Designing a minibinder against an Acinetobacter SH3 domain-containing protein

Target sequence: MKNLIGGLFAVLCLSALTAHANAQSCPALNAQASQRSAVYQPRLSFQVAGQKGFRTYFYTAPSEQCRQKNLFLIPKDSVTAYEEISIGNQAWISVMYVQNSGSTVEGWMKKKDFKQTGKAGF

Starting binder, 88 residues: DELEEAARRFVELLREELGASVEAFRARDYFVFEIEYEGRRFQFFLRLDGRGAIISYNGVLLEIPLLNPRYSAEKLYREFRDFAKITQ

Structure prediction before any mutation:
Amino acid sequence: MKNLIGGLFAVLCLSALTAHANAQSCPALNAQASQRSAVYQPRLSFQVAGQKGFRTYFYTAPSEQCRQKNLFLIPKDSVTAYEEISIGNQAWISVMYVQNSGSTVEGWMKKKDFKQTGKAGF
Amino acid sequence: DELEEAARRFVELLREELGASVEAFRARDYFVFEIEYEGRRFQFFLRLDGRGAIISYNGVLLEIPLLNPRYSAEKLYREFRDFAKITQ
């Protein structure tokens, strides 16, 4: 009794396994963004817009794939923004959020989720 | 505003006495000072109620309690300078 080995091919398998696995890493995307961004001088103040229940997320780089799970702000939360970059019709701001303890959360966020509330400098 | 005036004087001391680069701004309940000195980046947080400050560098934190809420730019400056020496 012999197994029929489909000895027809190695040919097709090679292409399917080389899917685009080499998307740039979030640290690399962040470094590129920081080099190309427009710096705010002085720093700007922004506040999360929207109604109760809305959430806007932190990203480790200005790319959808870099969204941080469960790290978000809600309406009326204020941040200090350092810089801005536009990528593919989406504007991003690099921000710092200071917690009551003095601890900070930093990252990229979608500019459209905020309203500018003034200059943060003095 | 006496606190803001002290904050501005603190920035002057950092720039003039240490040659540091400083960006200063308000965020929530703090004046925030981002300080670059000798190739190191520090954050200094001064409470807007004047009750204390925090210096941060590479996850090392120094809390400065102002038990008798007397602050001065010179005290803030000495606290920063001494912290920068210890963490060198």
């Amino acid at each position: 009794m012999k197994n029929l080995i489909g000895g027809l091919f190695a040919v097709l398998c090679l292409s399917a396994l080389t899917a685009h696995a080499n998307a740039q890493s979030c640290p690399a995307l962040n470094a590129q963004a920081s080099q190309r961004s427009a710096v705010y001088q002085p720093r700007l103040s922004f506040q999360v817009a929207g109604q109760k229940g809305f959430r806007t997320y932190f990203y480790t780089a200005p790319s959808e794939q870099c969204r941080q799970k469960n790290l978000f702000l809600i309406p009326k939360d204020s941040v200090t923004a350092y810089e801005e970059i536009s990528i593919g019709n989406q504007a991003w701001i690099s921000v710092m959020y200071v917690q009551n303890s003095g601890s900070t959360v930093e990252g990229w966020m979608k500019k459209k989720d905020f309203k500018q509330t003034g200059k943060a400098g003095f | 505003d006496e606190l803001e005036e002290a904050a501005r004087r603190f920035v002057e001391l950092l720039r003039e006495e240490l040659g540091a680069s400083v960006e200063a701004f308000r965020a929530r309940d703090y004046f925030v000072f981002e300080i670059e000195y000798e190739g190191r980046r520090f954050q200094f947080f001064l409470r807007l109620d004047g009750r204390g400050a925090i210096i941060s560098y590479n996850g090392v934190l120094l809390e400065i309690p102002l038990l008798n809420p007397r602050y001065s730019a010179e005290k803030l400056y000495r606290e920063f300078r001494d912290f920068a020496k210890i963490t060198q």

The site spans target strands carrying T80, Y82, M96, V98 and T104, loop residues such as R43 and N100, and the tail A120 to F122. In the starting design, binder F25 rests on target R43, T80, M96 and A120, while binder Y30 and F45 cover target V98. The binder's first helix and first two strands gather around target F122.

Every structure and outcome here is computed, and none is measured. Each candidate is compared with the reference, the best design so far. Changes always name binder residues.

Candidate 1. A24→Y/F25→E scores below the reference. In the starting design, A24 touches target F122 and F25 lies on the patch around target M96. The candidate cannot be placed reliably on the target, so its contacts are unknown. Glutamate probably suits that largely nonpolar patch poorly, and tyrosine may crowd F122, but the two effects cannot be separated.

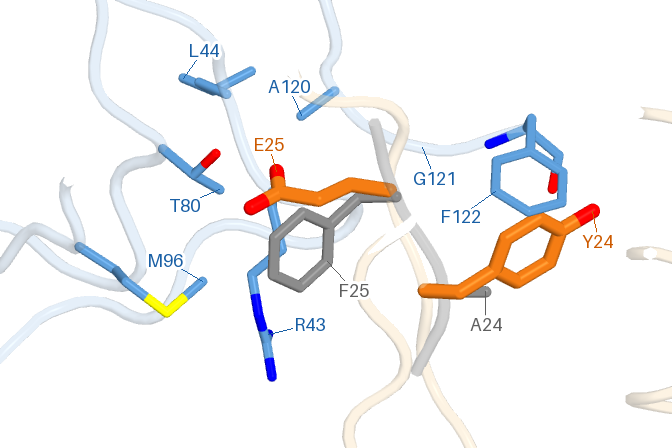
A24→Y/F25→E laid onto the earlier pose near target R43, T80, M96 and F122, with old side chains gray, new ones orange and target residues blue. Throughout, dashed lines are the polar contacts of just the one model drawn; the text counts only contacts that most of the models share.

Candidate 2. For A7→Q/R26→K, the predicted effect is negative, and the binding arrangement is uncertain. Reference A7, in the first helix, packs against target F122, where a longer, polar glutamine may not fit. R26 forms a backbone-to-backbone hydrogen bond with target A120. Lysine could keep both that bond and the charge, which casts more suspicion on position 7.

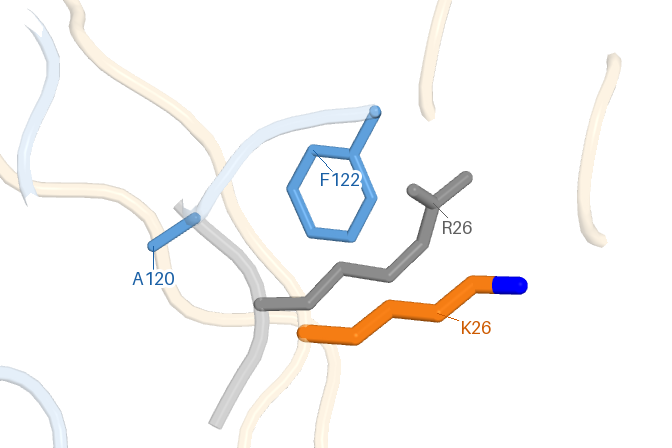
R26→K beside target A120 and F122.

Candidate 3. F25→V/R26→L scores below the reference and yields no dependable model of the complex. Valine is hydrophobic, but probably too short to span target R43, T80, M96 and A120 as the phenyl ring does. Leucine removes a charge next door and may share responsibility.

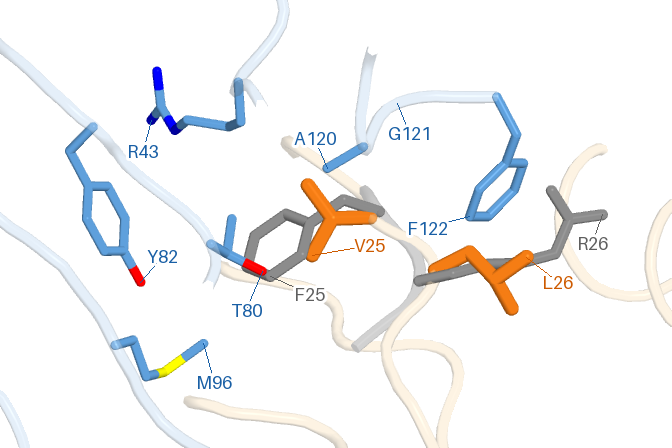
F25→V/R26→L laid onto the earlier pose near target T80, M96 and A120.

Candidate 4. A7→R/F45→W has a negative predicted effect, with no trustworthy pose. Both changes add bulk at existing contacts: A7 meets target F122, and F45, on the third strand, meets target V98 and T104. Crowding at either place is plausible. Alanine 7 has now given way to long polar residues twice without benefit, though never alone.

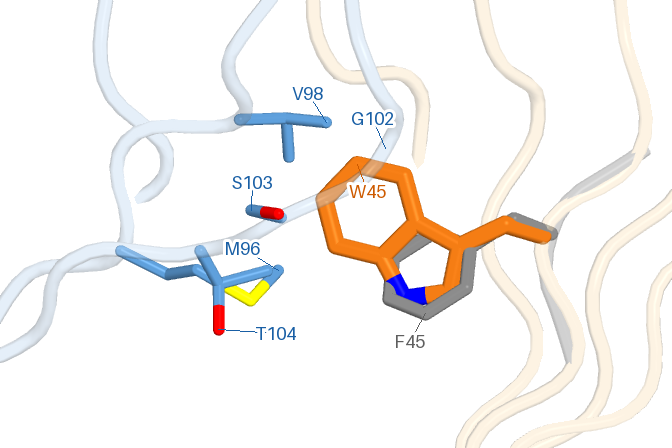
F45→W laid onto the earlier pose near target V98, G102 and T104.

Candidate 5. Y30→W/Q43→K scores above the reference and replaces it. On the second strand, tryptophan keeps tyrosine's packing on target V98 and G102 but gives up its hydrogen bond to the backbone of target N100. On the third strand, binder Q43 only grazes the target, whereas lysine packs on target M96 and forms a salt bridge with target E106. A nonpolar stem with a charged tip suits these neighbours and may explain the gain, although tryptophan could also contribute.

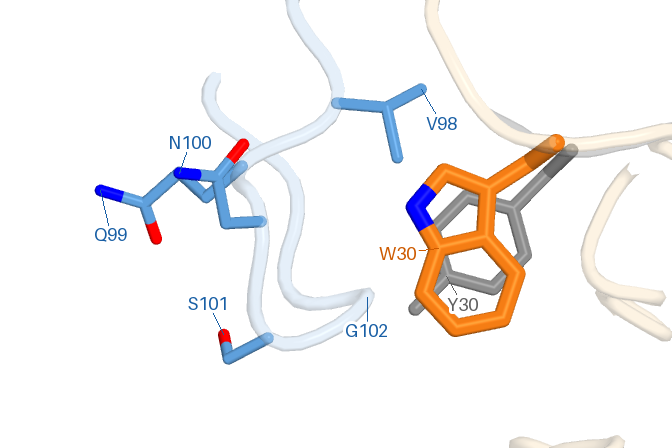
Y30→W beside target V98, N100, S101 and G102.

Candidate 6. With F31→H/F45→R, the predicted effect is strongly negative, and the binder finds no convincing placement. Reference F31 packs against target F122, and F45 against target V98 and T104. Both replacements put polar groups into hydrophobic contacts, where shedding water is likely to be costly.

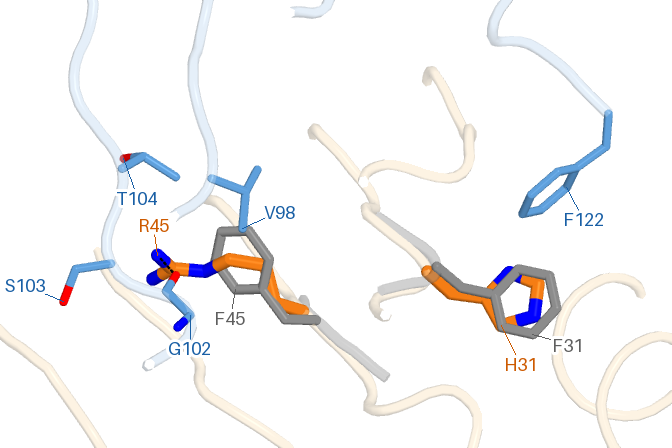
F31→H/F45→R near target V98, T104 and F122.

Candidate 7. A24→L/R26→Y scores below the reference. Leucine still touches target F122, and tyrosine now packs there too, but the backbone bond from position 26 to target A120 disappears. Binder A7 loses F122, and binder R28 stops packing on target Y97. New contacts elsewhere, including a salt bridge from binder E23 to target R43, apparently do not compensate. Extra bulk may disturb the seating of the target's tail.

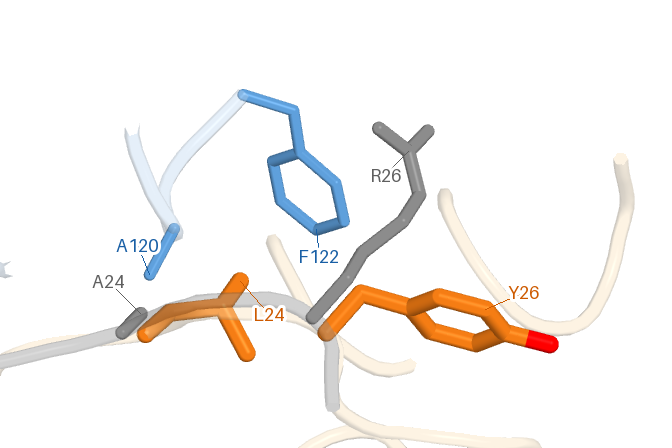
A24→L/R26→Y beside target A120 and F122.

Candidate 8. E23→Y/E34→N falls far below the reference, and its position on the target is unresolved. In the reference, E23 on the first strand lies against target R43. E34 on the second forms a salt bridge with that arginine, and also packs on and hydrogen bonds to target Y82. Removing both acids may leave the arginine without a charge partner.

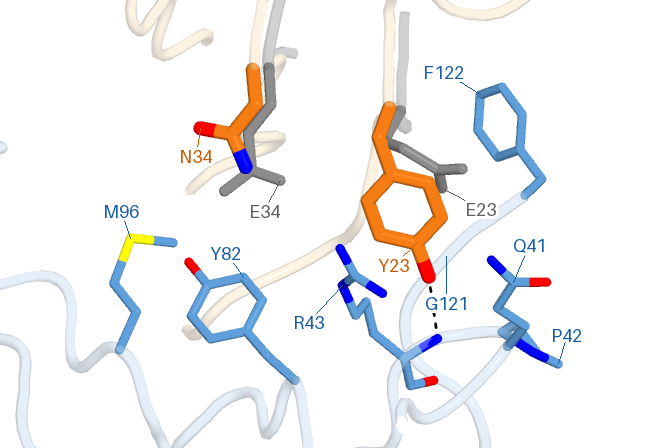
E23→Y/E34→N near target Q41, R43 and Y82.

Candidate 9. The predicted effect of I54→V/L61→R is positive, and this becomes the reference. Position 54 only brushes the target before and after. L61, on the fifth strand, has no lasting contact, but arginine reaches the backbone of target S101 and hydrogen bonds to it. Binder W30 also gains packing on S101. A long hydrogen bond donor suits an exposed loop, though neither change is tested alone.

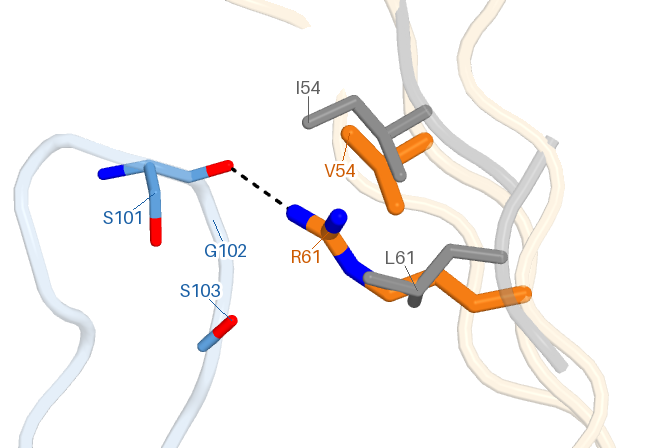
I54→V/L61→R near target S101, G102 and S103.

Candidate 10. D29→Y/E34→W scores far below the reference, with no reliable pose to inspect. Binder loop residue D29 has only marginal contact with target N100, while E34 engages target R43 and Y82. Tryptophan cannot make the salt bridge and may be too large for this polar spot. Tyrosine could separately disturb the binder's loop.

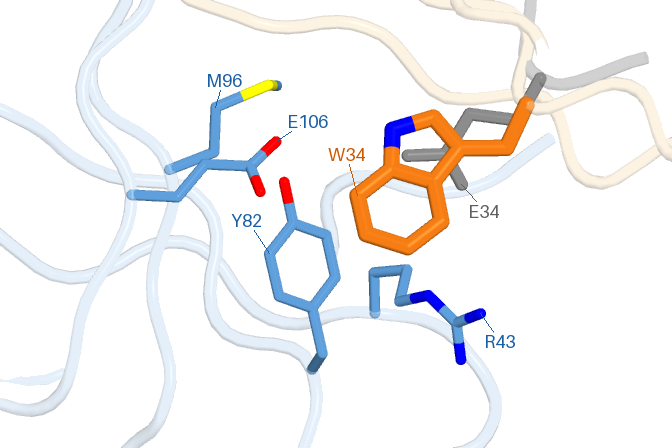
E34→W near target R43, Y82, M96 and E106.

Candidate 11. E23→P/F25→Y has a strongly negative predicted effect and leaves the docking uncertain. Reference E23 hydrogen bonds to target Q41 and lies against target R43. Proline removes the acid and a backbone NH, which may distort the strand. Tyrosine keeps the ring at position 25, but its hydroxyl may find no room in the patch around target M96.

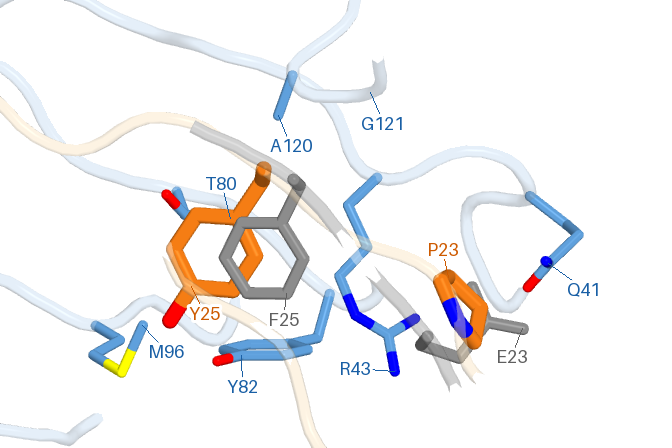
E23→P/F25→Y laid onto the earlier pose near target Q41, R43, T80 and M96.

Candidate 12. R8→E/E23→Q scores below the reference. At helix position 8, glutamate retains packing on target F122 but loses arginine's hydrogen bond to its backbone. Glutamine 23 barely reaches target Q41 and R43, both of which glutamate engages. Since the two side chains are similar in size, the lost charge probably matters, although the contact at position 8 is reduced as well.

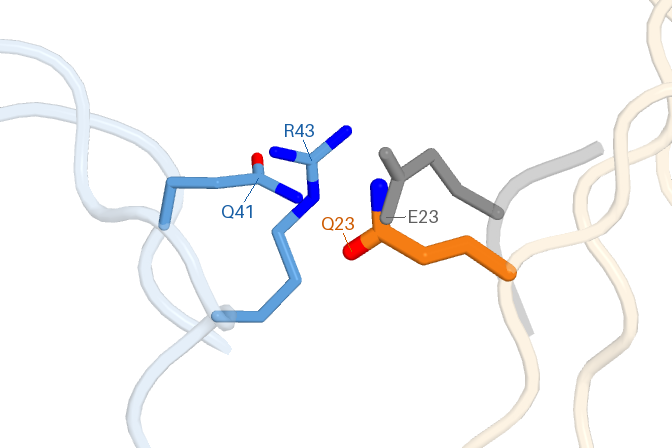
E23→Q beside target Q41 and R43.

Candidate 13. For R8→I/W30→N, the predicted effect is strongly negative, and no clear binding mode emerges. Isoleucine cannot reproduce the hydrogen bond from R8 to target F122. Reference W30 covers target V98, S101 and G102 and bonds to the backbone of target Q99. Asparagine probably offers too little surface to replace it.

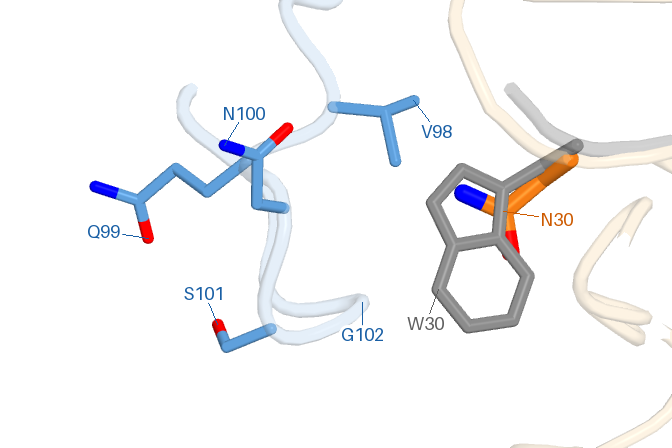
W30→N beside target V98, Q99, S101 and G102.

Candidate 14. E34→N/F45→L scores above the reference and is carried forward. Leucine keeps target V98 and T104 and adds G102, suggesting that a smaller hydrophobe fits well here. Asparagine keeps the hydrogen bond to target Y82 but loses the packing there and the salt bridge to target R43, which binder E23 takes over. Candidate 8 has the same asparagine without E23, so one nearby acid may be enough. Elsewhere, binder V32 gains target M96, while F25 loses its packing on target R43 and W30 its bond to target Q99.

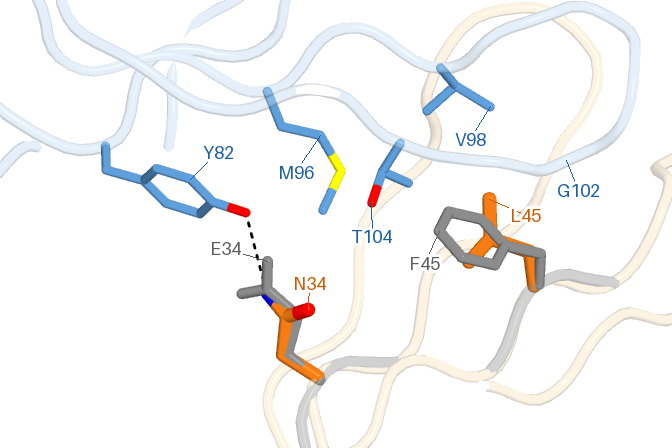
E34→N/F45→L, with the binders superimposed, near target Y82, V98, G102 and T104.

Candidate 15. F10→L/E23→D has a positive predicted effect, making it the new reference. Aspartate preserves the salt bridge with target R43 on a shorter side chain, without glutamate's packing. Binder F25 regains that arginine, R26 adds a backbone hydrogen bond to target T80, and R28 packs on target S78. The first strand may be settling more closely. Helix position 10 has no persistent target contact in either form, so any contribution from it is presumably indirect.

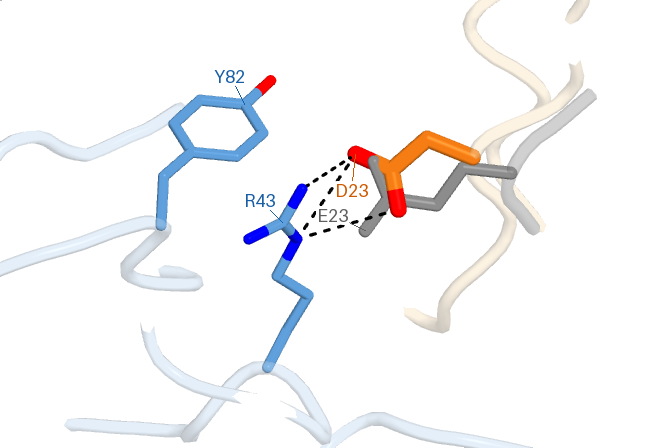
E23→D beside target R43 and Y82.

Candidate 16. A27→S/R61→T scores about level with the reference, which is retained. On the first strand, serine turns a faint contact into a hydrogen bond with target T80. Threonine loses the bonds that R61 makes to target S101 and S103. Gain and loss may cancel, or both may matter little.

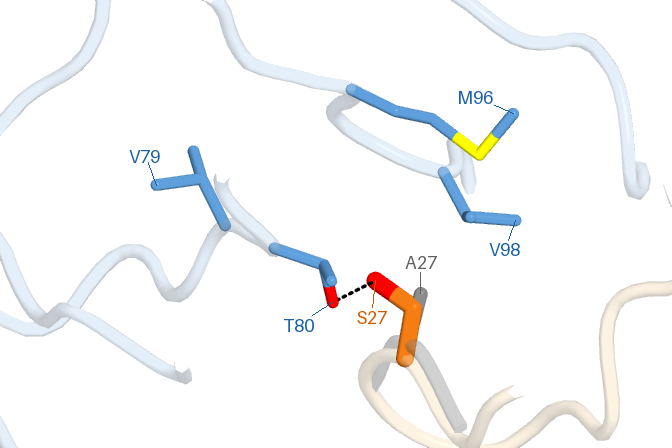
A27→S near target T80, M96 and V98.

The best design is candidate 15, which scores far above the start and has a confidently predicted interface. It carries F10→L/E23→D/Y30→W/E34→N/Q43→K/F45→L/I54→V/L61→R.

Final sequence: DELEEAARRLVELLREELGASVDAFRARDWFVFNIEYEGRRFKFLLRLDGRGAVISYNGVRLEIPLLNPRYSAEKLYREFRDFAKITQ

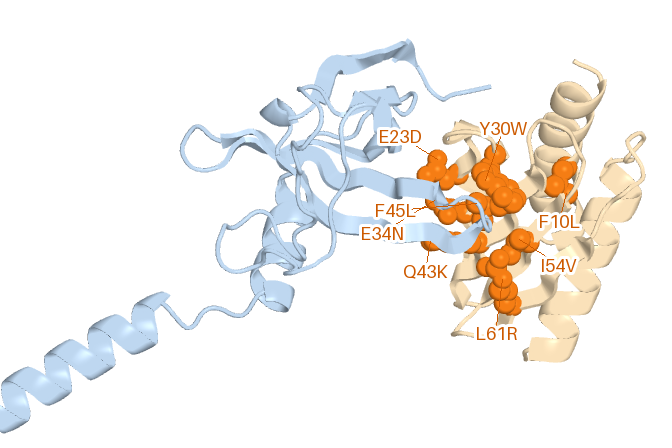
The final complex, with the target pale blue, the binder pale orange and side chains that differ from the start as orange spheres.

What does this target want from a binder? Because the changes come in pairs, preferences at single positions remain inferences. The predictions favor a hydrophobic centre: phenylalanine at binder 25 on the patch around target T80 and M96, a large aromatic at 30 over target V98 and the adjoining loop, and a moderate hydrophobe such as leucine at 45. Around target F122, they favor keeping binder A7 and A24 small, F31 and F33 aromatic, and arginine at 8. Binder R26, with its backbone bond to target A120, and R28, which meets target Y97 and N100, persist throughout the series of references.

At the rim, the predictions favor an acid at binder 23 facing target R43, a modest hydrogen bonding residue at 34 for target Y82, and lysine at binder 43 facing target E106. Arginine at 61 can reach target S101 and S103, though it may be dispensable. They argue against crowding target F122, putting charged or small polar residues into the hydrophobic centre, placing proline in the first strand, and leaving target R43 without an acidic partner.